Client: I have a minibinder of 83 residues against an AsnC family transcriptional regulator from Phyllobacteriaceae, possibly just one domain of that protein.

The target sequence is: MRPVFVQLRCEPGKTYEVAEELYRREIASELYSTSGDYDLLMKVYVDDGIDIGKFVNENIANVAGIRRSLTTLTFKAF

The starting design is: GLRLIFPVGADLLTVTIEIDDDGRVSVDVELDGDDEAIDPDEFRAELLRHFAEPVATLSMDEQAEAGRDLVMDYLRRAREAAQ

A model of the two together, with the target as the first chain:
Amino acid sequence: MRPVFVQLRCEPGKTYEVAEELYRREIASELYSTSGDYDLLMKVYVDDGIDIGKFVNENIANVAGIRRSLTTLTFKAF
Amino acid sequence: GLRLIFPVGADLLTVTIEIDDDGRVSVDVELDGDDEAIDPDEFRAELLRHFAEPVATLSMDEQAEAGRDLVMDYLRRAREAAQ
Repeated sequence: MRPVFVQLRCEPGKTYEVAEELYRREIASELYSTSGDYDLLMKVYVDDGIDIGKFVNENIANVAGIRRSLTTLTFKAF
Repeated sequence: GLRLIFPVGADLLTVTIEIDDDGRVSVDVELDGDDEAIDPDEFRAELLRHFAEPVATLSMDEQAEAGRDLVMDYLRRAREAAQ
């Protein structure tokens, strides 16, 4: 199981609704409101054998109100 | 989209891979630092050549593995050329 970071750009006026749905789904370890090009930053733990792109599409990106997403993987943990 | 972040000494090398609605692949390479051995524009062109084939056949994990391998190979070659 490894951490994955997903940034979300929401439709105007929809950020709270998206955040509420993500909380309801209980998949985010951490969820933050952010400024800049994205509206939300989410940390989620994903099992090592799981296709991360499929996980994001099936559990996160299908939430109404999301315009686009960016998934970040880090390689600093030696 | 997919973003990969690699620490390189005191610098950070960020590779971002996106596929638009038309299936076109874009790659961005950003170096946060001043490592003279790394030329982000040169590496971006190399990455794009490797990902010019349909990226839809690769899972996100496969894209990440390929990207990591290409970064490690590029860093090795860049360091040797700088000596």

How does the binder sit?

Consultant: All the structures and binding effects I describe are computed, and none is measured. The binder's first strand pairs with a target strand, with Gly1, Arg3 and Ile5 making backbone hydrogen bonds along the target's Ser69 to Phe75. Binder Leu2, Leu4 and Phe6 lie against target Leu73 or Phe75. From the binder's second helix, Met60 and Asp61 meet target Ile52, and Arg68 rests on target Phe75.

Client: What do Gly1Ser and Asp61Asn do together?

Consultant: Predicted binding is improved, and this variant becomes the working design. Binder residue 61 trades a salt bridge with target Arg2 for hydrogen bonds to the backbone of target Ile50 and Ile52. An amide can donate hydrogen bonds where a carboxylate cannot, which may help, though neither mutation is isolated. Binder Ser1 keeps the backbone bond to target Thr71 but loses the one to Ser69.

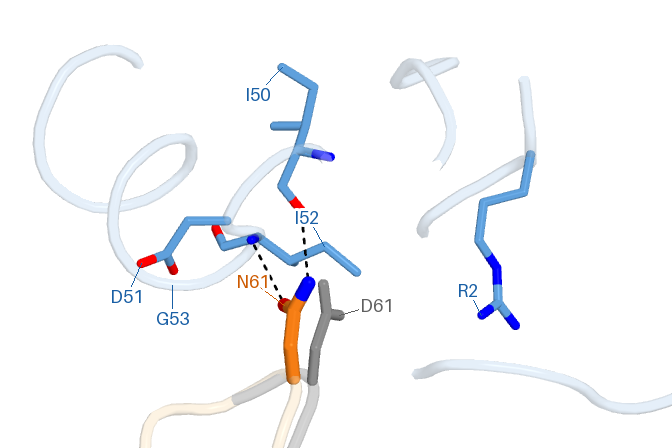
Asp61Asn beside target Arg2, Ile50 and Ile52, with the old side chain gray, the new one orange and target residues blue. Throughout, dashed lines are the polar contacts of just the one model drawn; some don't hold up in repeat predictions, and the text doesn't count them.

Client: And Arg3Lys with Arg68Asp?

Consultant: That pair scores far below the working design, with no reliable placement on the target. Binder Arg3 normally hydrogen-bonds to target Gln7 and Thr72, and lysine's shorter side chain may not manage that. Aspartate at binder position 68 reverses the charge and removes the long side chain covering target Phe75. Either could be responsible.

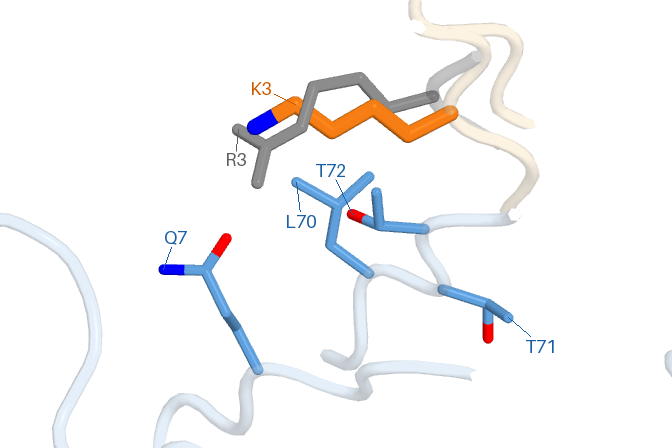
Arg3Lys with target Gln7, Leu70, Thr71 and Thr72.

Client: What about Leu4Ile, Val8Phe and Asn61Asp?

Consultant: Predicted affinity decreases sharply, and the binding mode is uncertain. The mutations reshape the binder's contact with target Leu73 and Phe75, add bulk where it only grazed target Phe78, and remove the amide facing the Ile50 and Ile52 backbone. The starting design docks with Asp61, so that reversal alone seems an unlikely explanation.

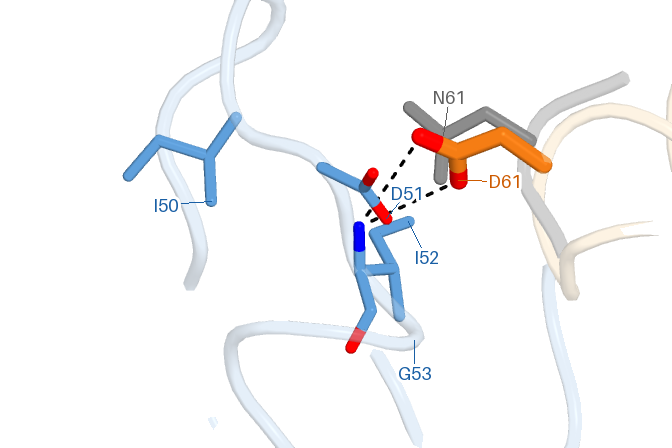
Asn61Asp with target Ile50, Asp51, Ile52 and Gly53.

Client: How does Arg3Ser fare alone?

Consultant: It is a poorer predicted binder. Serine keeps the backbone pairing and still touches target Leu70 and Thr72, but the side-chain hydrogen bonds to Gln7 and Thr72 disappear. I infer that arginine's reach and hydrogen-bonding tip add something beyond the strand pairing.

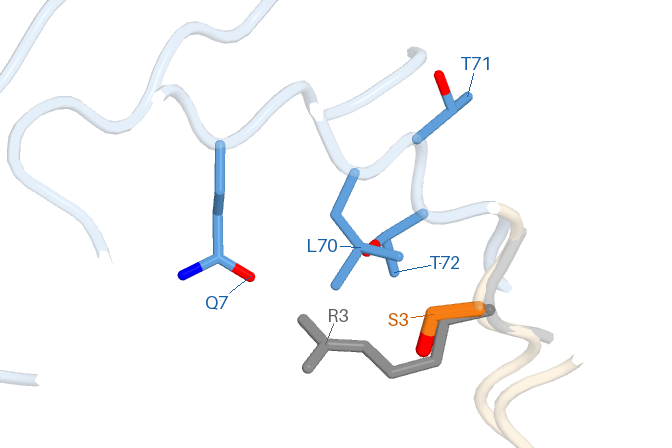
Arg3Ser with target Gln7, Leu70, Thr71 and Thr72.

Client: What happens with Leu2Phe?

Consultant: The mutation is computed to be strongly unfavorable, leaving no dependable model of the complex. Binder Leu2 nestles against target Thr71 and Leu73. Phenylalanine is also hydrophobic, so its larger, flat ring is probably the wrong shape there.

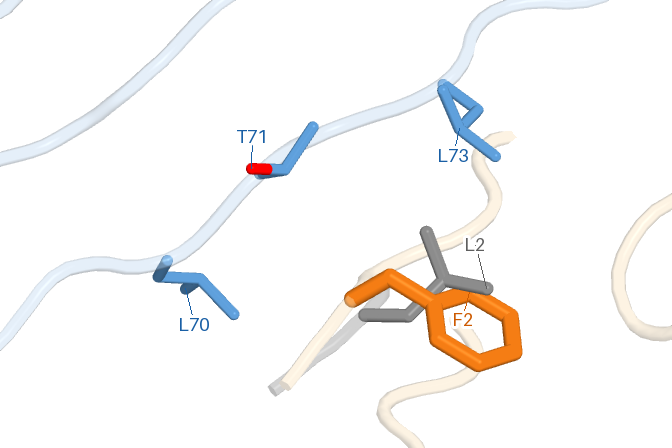
Leu2Phe with target Leu70, Thr71 and Leu73.

Client: Suppose we combine Ser1Asn, Arg3Glu and Phe6Leu.

Consultant: Predicted binding is greatly reduced, and the binder's position is unresolved. Glutamate cannot donate the hydrogen bonds that Arg3 offers target Gln7 and Thr72, and leucine offers less surface than Phe6 to target Phe75 and Phe78. Binder residue 1 bonds through its backbone, so asparagine's part is harder to judge.

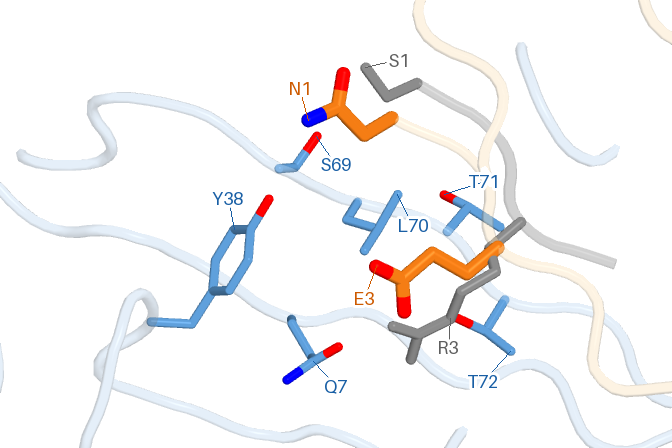
Arg3Glu and Ser1Asn laid onto the earlier design's pose, near target Gln7, Ser69, Leu70, Thr71 and Thr72.

Client: And Leu4Ile with Met72Trp?

Consultant: This variant is a much poorer predicted binder, without a trustworthy docked structure. Isoleucine branches closer to the backbone than leucine, which may spoil the fit to target Leu73 and Phe75. Tryptophan may be too bulky where binder Met72 meets target Phe78. The two effects cannot be separated.

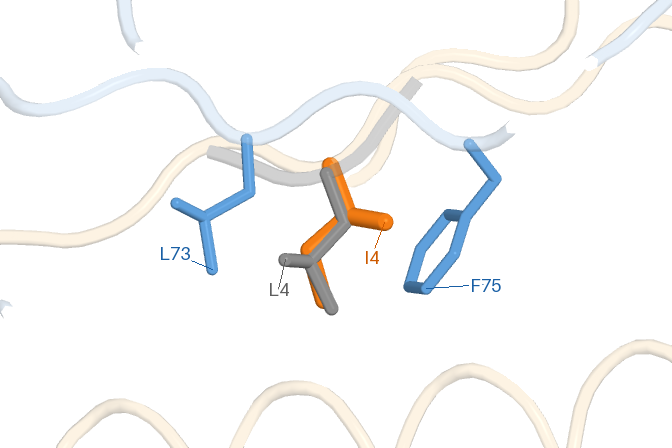
Leu4Ile with target Leu73 and Phe75.

Client: What if Leu4Ile comes with Phe6Met?

Consultant: It scores below the working design. Binder Ile4 loses target Leu73 and Met6 loses target Phe78, though both still touch Phe75. Binder Pro7 also lets go of target Ala77 and Phe78, and Arg3 loses its side-chain bond to Thr72. New contacts from binder Ser1 to target Ser69 and binder Ala64 to target Phe75 apparently do not compensate.

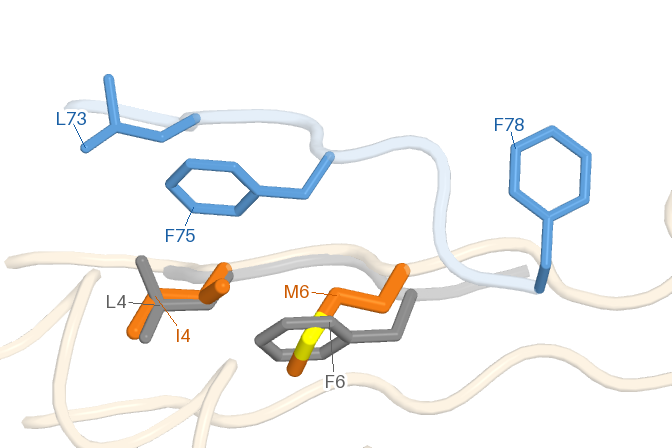
Leu4Ile and Phe6Met with target Leu73, Phe75 and Phe78.

Client: How about Leu2Glu, Phe6Leu and Val8Thr?

Consultant: Predicted affinity decreases steeply, and no bound arrangement is convincing. Glutamate brings a charge to the nonpolar contact with target Thr71 and Leu73, a plausible cost. But the binder also gives up its ring against target Phe75 and Phe78 and turns more polar at position 8, so the blame may be shared.

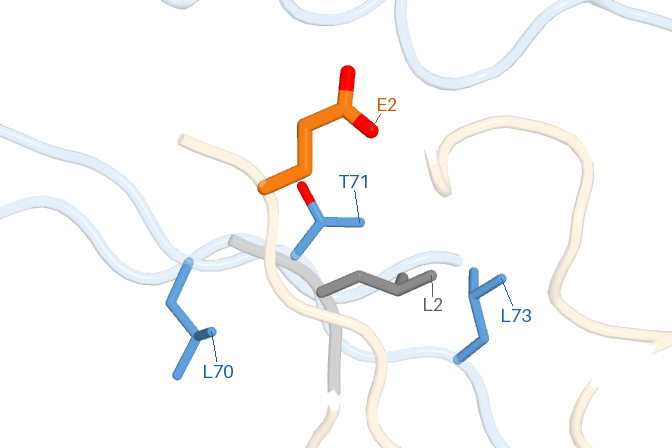
Leu2Glu laid onto the earlier design's pose, near target Leu70, Thr71 and Leu73.

Client: What does Val71Leu do?

Consultant: It is computed to be favorable, and Leu71 joins the working design. Valine at this spot on the binder's second helix has no lasting target contact, whereas the longer leucine reaches target Phe78. Binder Arg68 now meets that ring too, and Pro7 meets target Phe75, although Met60 loses target Ile52. Fuller enclosure of Phe78 is the likely benefit.

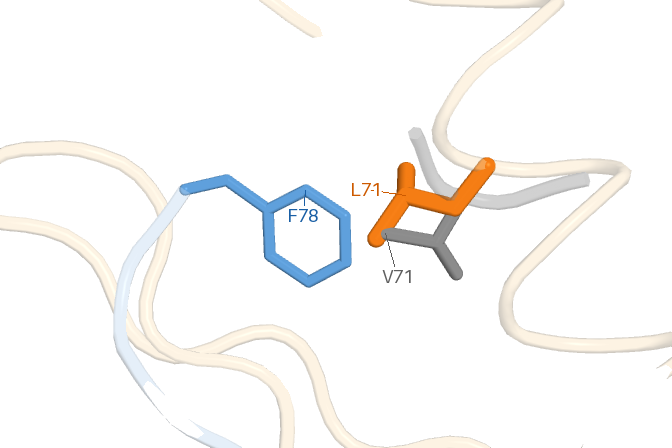
Val71Leu with target Phe78.

Client: What about Ser1Gly, Pro7Glu and Ile19Asp?

Consultant: Predicted affinity increases, so all three are carried forward. Binder Gly1 regains its backbone bond to target Ser69. Unlike proline, Glu7 has a backbone NH, and it adds a backbone bond to target Phe75, though the contact with Ala77 goes. Binder Val8 now rests on target Phe78 and Gly9 bonds to its backbone, while residue 19 stays off the interface. Longer strand pairing may explain the gain, but no single mutation can claim it.

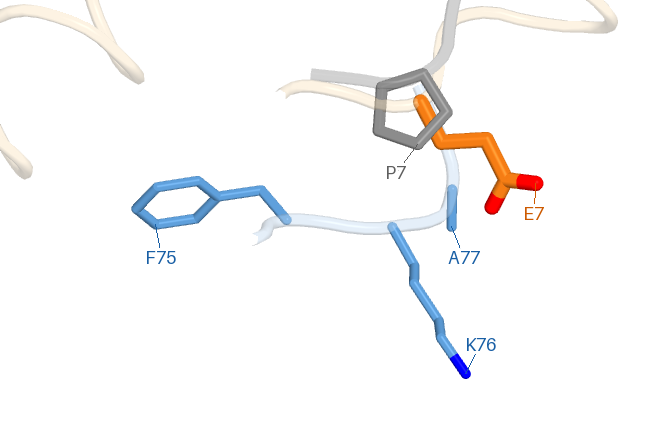
Pro7Glu with target Phe75, Lys76 and Ala77.

Client: And Leu12Gly, His50Glu and Met72Phe?

Consultant: Together they score far below the working design and yield no credible complex. Of these binder positions, only 72 has a steady target contact, and a rigid ring there could crowd target Phe78. Glycine at 12 might instead weaken the binder's own second strand.

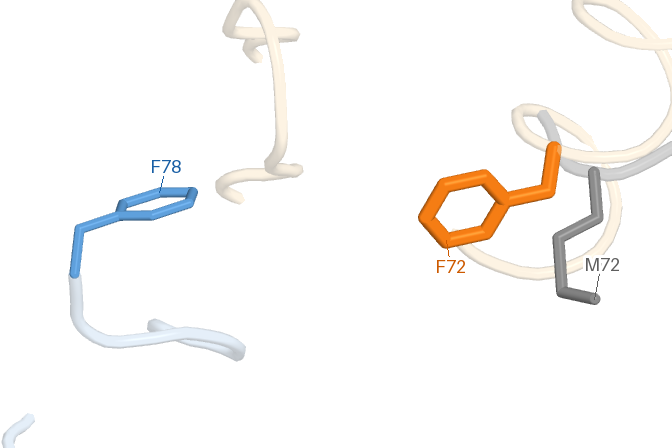
Met72Phe with target Phe78.

Client: How do Ile5Met and Asn61Leu fare?

Consultant: Predicted binding is much reduced. Binder Met5 keeps its strand pairing and adds a contact with target Thr74. Leu61, however, cannot make side-chain hydrogen bonds and only brushes target Ile50 and Ile52. Binder Phe6 and Glu7 also lose their hold on target Phe78, and Arg3 its side-chain bond to Thr72. The missing amide is a reasonable suspect, though not an isolated one.

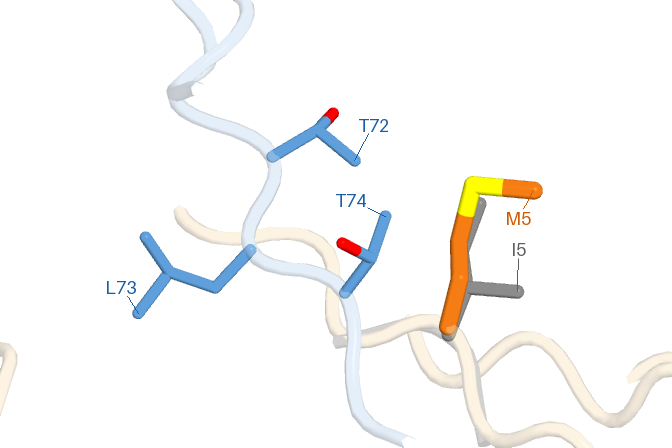
Ile5Met with target Thr72, Leu73 and Thr74.

Client: What comes of Val25Leu, Asp32Tyr and His50Glu?

Consultant: The variant scores above the working design and replaces it. These binder residues, two in the third strand and one in the first helix, have no persistent target contact before or after, and binder Gly9 even loses its backbone bond to target Phe78. The contacts do not explain this gain.

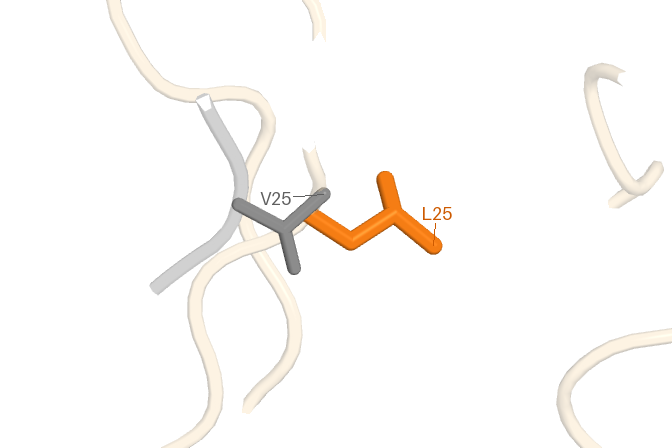
Val25Leu, with no target residue close enough to be drawn.

Client: And Leu4Met with Glu18Ile?

Consultant: Predicted affinity decreases greatly. Like isoleucine earlier, methionine at binder position 4 keeps target Phe75 but loses Leu73, suggesting that leucine's shape is suited to spanning both. Binder residue 18 also gives up a faint contact with target Tyr38, so position 4 may not be the whole cause.

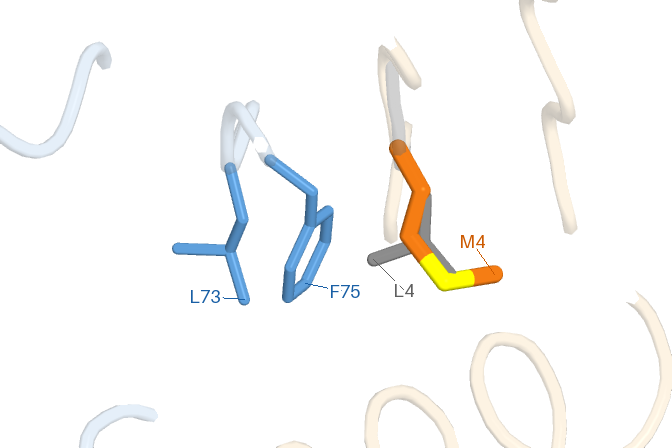
Leu4Met with target Leu73 and Phe75.

Client: What about Glu7Asp, Phe43Leu and Arg68Ala?

Consultant: The combination is computed to be highly unfavorable. Binder Asp7 loses target Lys76 and bonds to the backbone of Ala77 in place of Phe78. The short Ala68 still touches target Phe75 but misses Phe78, as binder Phe6 and Leu71 now do, and Asn61 shifts its packing from target Ile52 to Asp51. Binder residue 43 stays away from the target. The enclosure of Phe78 seems to come apart.

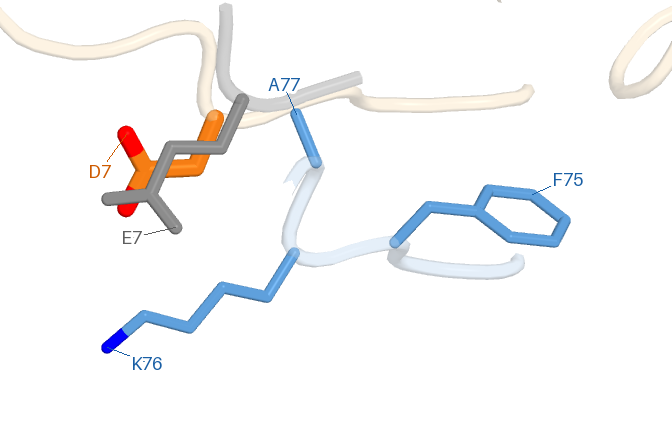
Glu7Asp with target Phe75, Lys76 and Ala77.

Client: What does Leu2Ala do by itself?

Consultant: It makes a far poorer predicted binder, with no well-defined docking. A methyl group probably cannot fill the space against target Thr71 and Leu73. Taken with the phenylalanine result, this suggests that the site needs a closely matched size and shape.

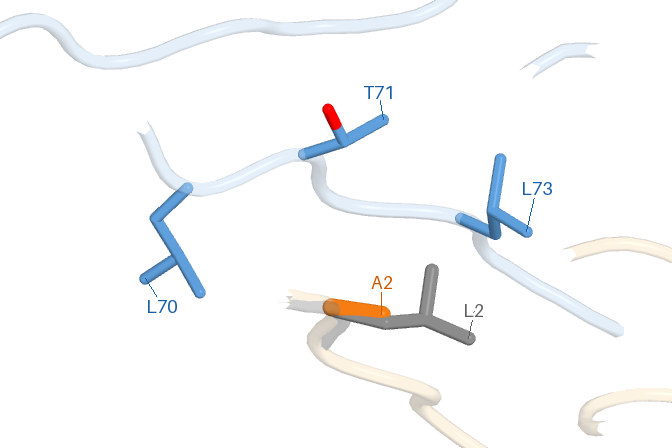
Leu2Ala with target Leu70, Thr71 and Leu73.

Client: And Leu75Phe in the binder?

Consultant: Predicted binding is reduced. The new ring touches target Phe78, as leucine does, but binder Phe6 and Arg68 lose their contacts with that residue and Glu7 loses its backbone bond to it. The extra bulk may nudge Phe78 away from its other partners.

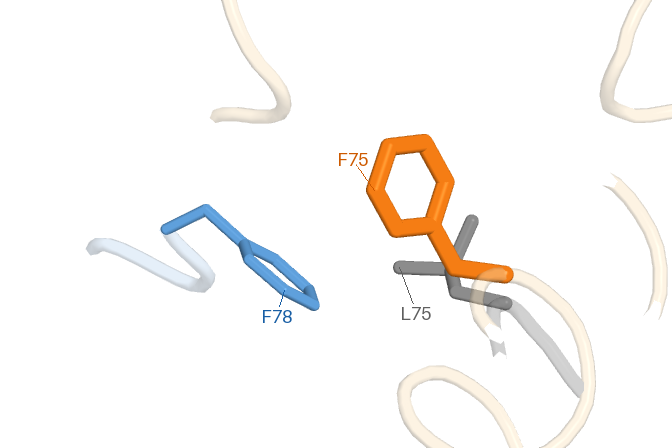
Binder Leu75Phe with target Phe78.

Client: How about Leu4Arg with Thr16His?

Consultant: That variant scores far below the working design, and where it sits is unclear. Arginine puts a charge where binder Leu4 meets the hydrophobic target Leu73 and Phe75. That seems a likelier cause than the change at binder Thr16, which only skims target Leu70, but neither is isolated.

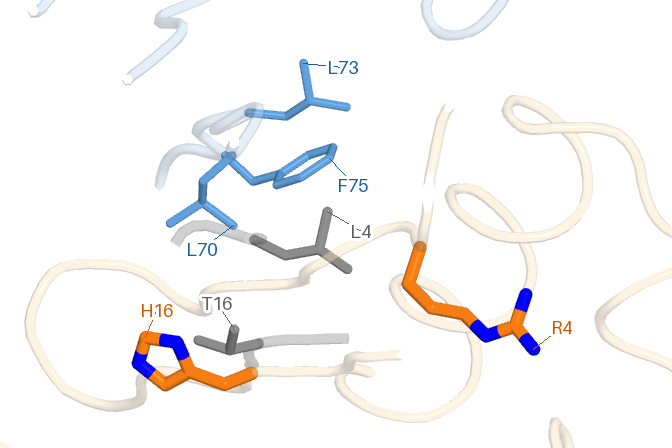
Leu4Arg and Thr16His laid onto the earlier design's pose, near target Leu70, Leu73 and Phe75.

Client: Which design comes out best overall?

Consultant: The one carrying Pro7Glu, Ile19Asp, Val25Leu, Asp32Tyr, His50Glu, Asp61Asn and Val71Leu, with glycine back at position 1. It is a far better predicted binder than the start, and its interface is modelled with confidence.

Its sequence is: GLRLIFEVGADLLTVTIEDDDDGRLSVDVELYGDDEAIDPDEFRAELLREFAEPVATLSMNEQAEAGRDLLMDYLRRAREAAQ

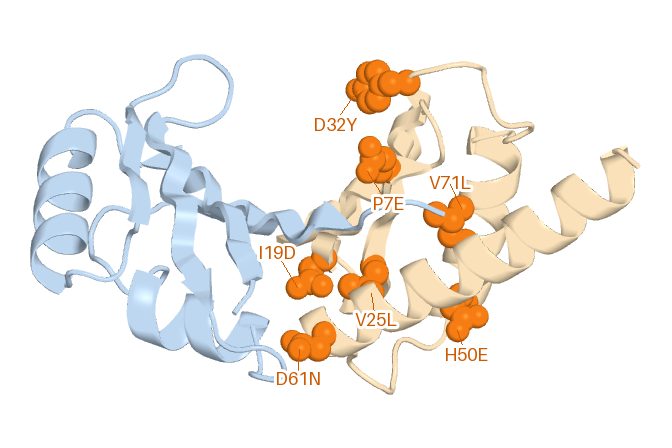
The whole final complex, with the target pale blue, the binder pale orange and side chains that differ from the start as orange spheres.

Client: So what does this target want from a binder?

Consultant: The predictions favor a strand that pairs from target Ser69 through to Phe78, with closely fitted side chains. On the binder, that means leucine at 2 against target Thr71 and Leu73, arginine at 3 reaching target Gln7, and leucine at 4 spanning target Leu73 and Phe75. Ile5 adds backbone bonds and rests on target Thr72, an aromatic ring at 6 bridges target Phe75 and Phe78, and a backbone NH at 7 appears to extend the pairing.

From the binder's second helix, they favor an amide at 61 facing the backbone of target Ile50 and Ile52, next to Met60 on target Gly53 and Thr71. They also favor surrounding target Phe78 with long or aliphatic side chains, supplied by binder Arg68, Leu71, Met72 and Leu75 along with the strand's Val8.

Single mutations argue against shrinking or enlarging binder Leu2, shortening Arg3, or putting a ring at 75. With less certainty, because the evidence comes from combined mutations, the predictions also disfavor replacing binder Leu4 or Phe6, placing charge at 2 or 4, putting a hydrophobic residue at 61, shortening 68, or adding aromatic bulk at 72.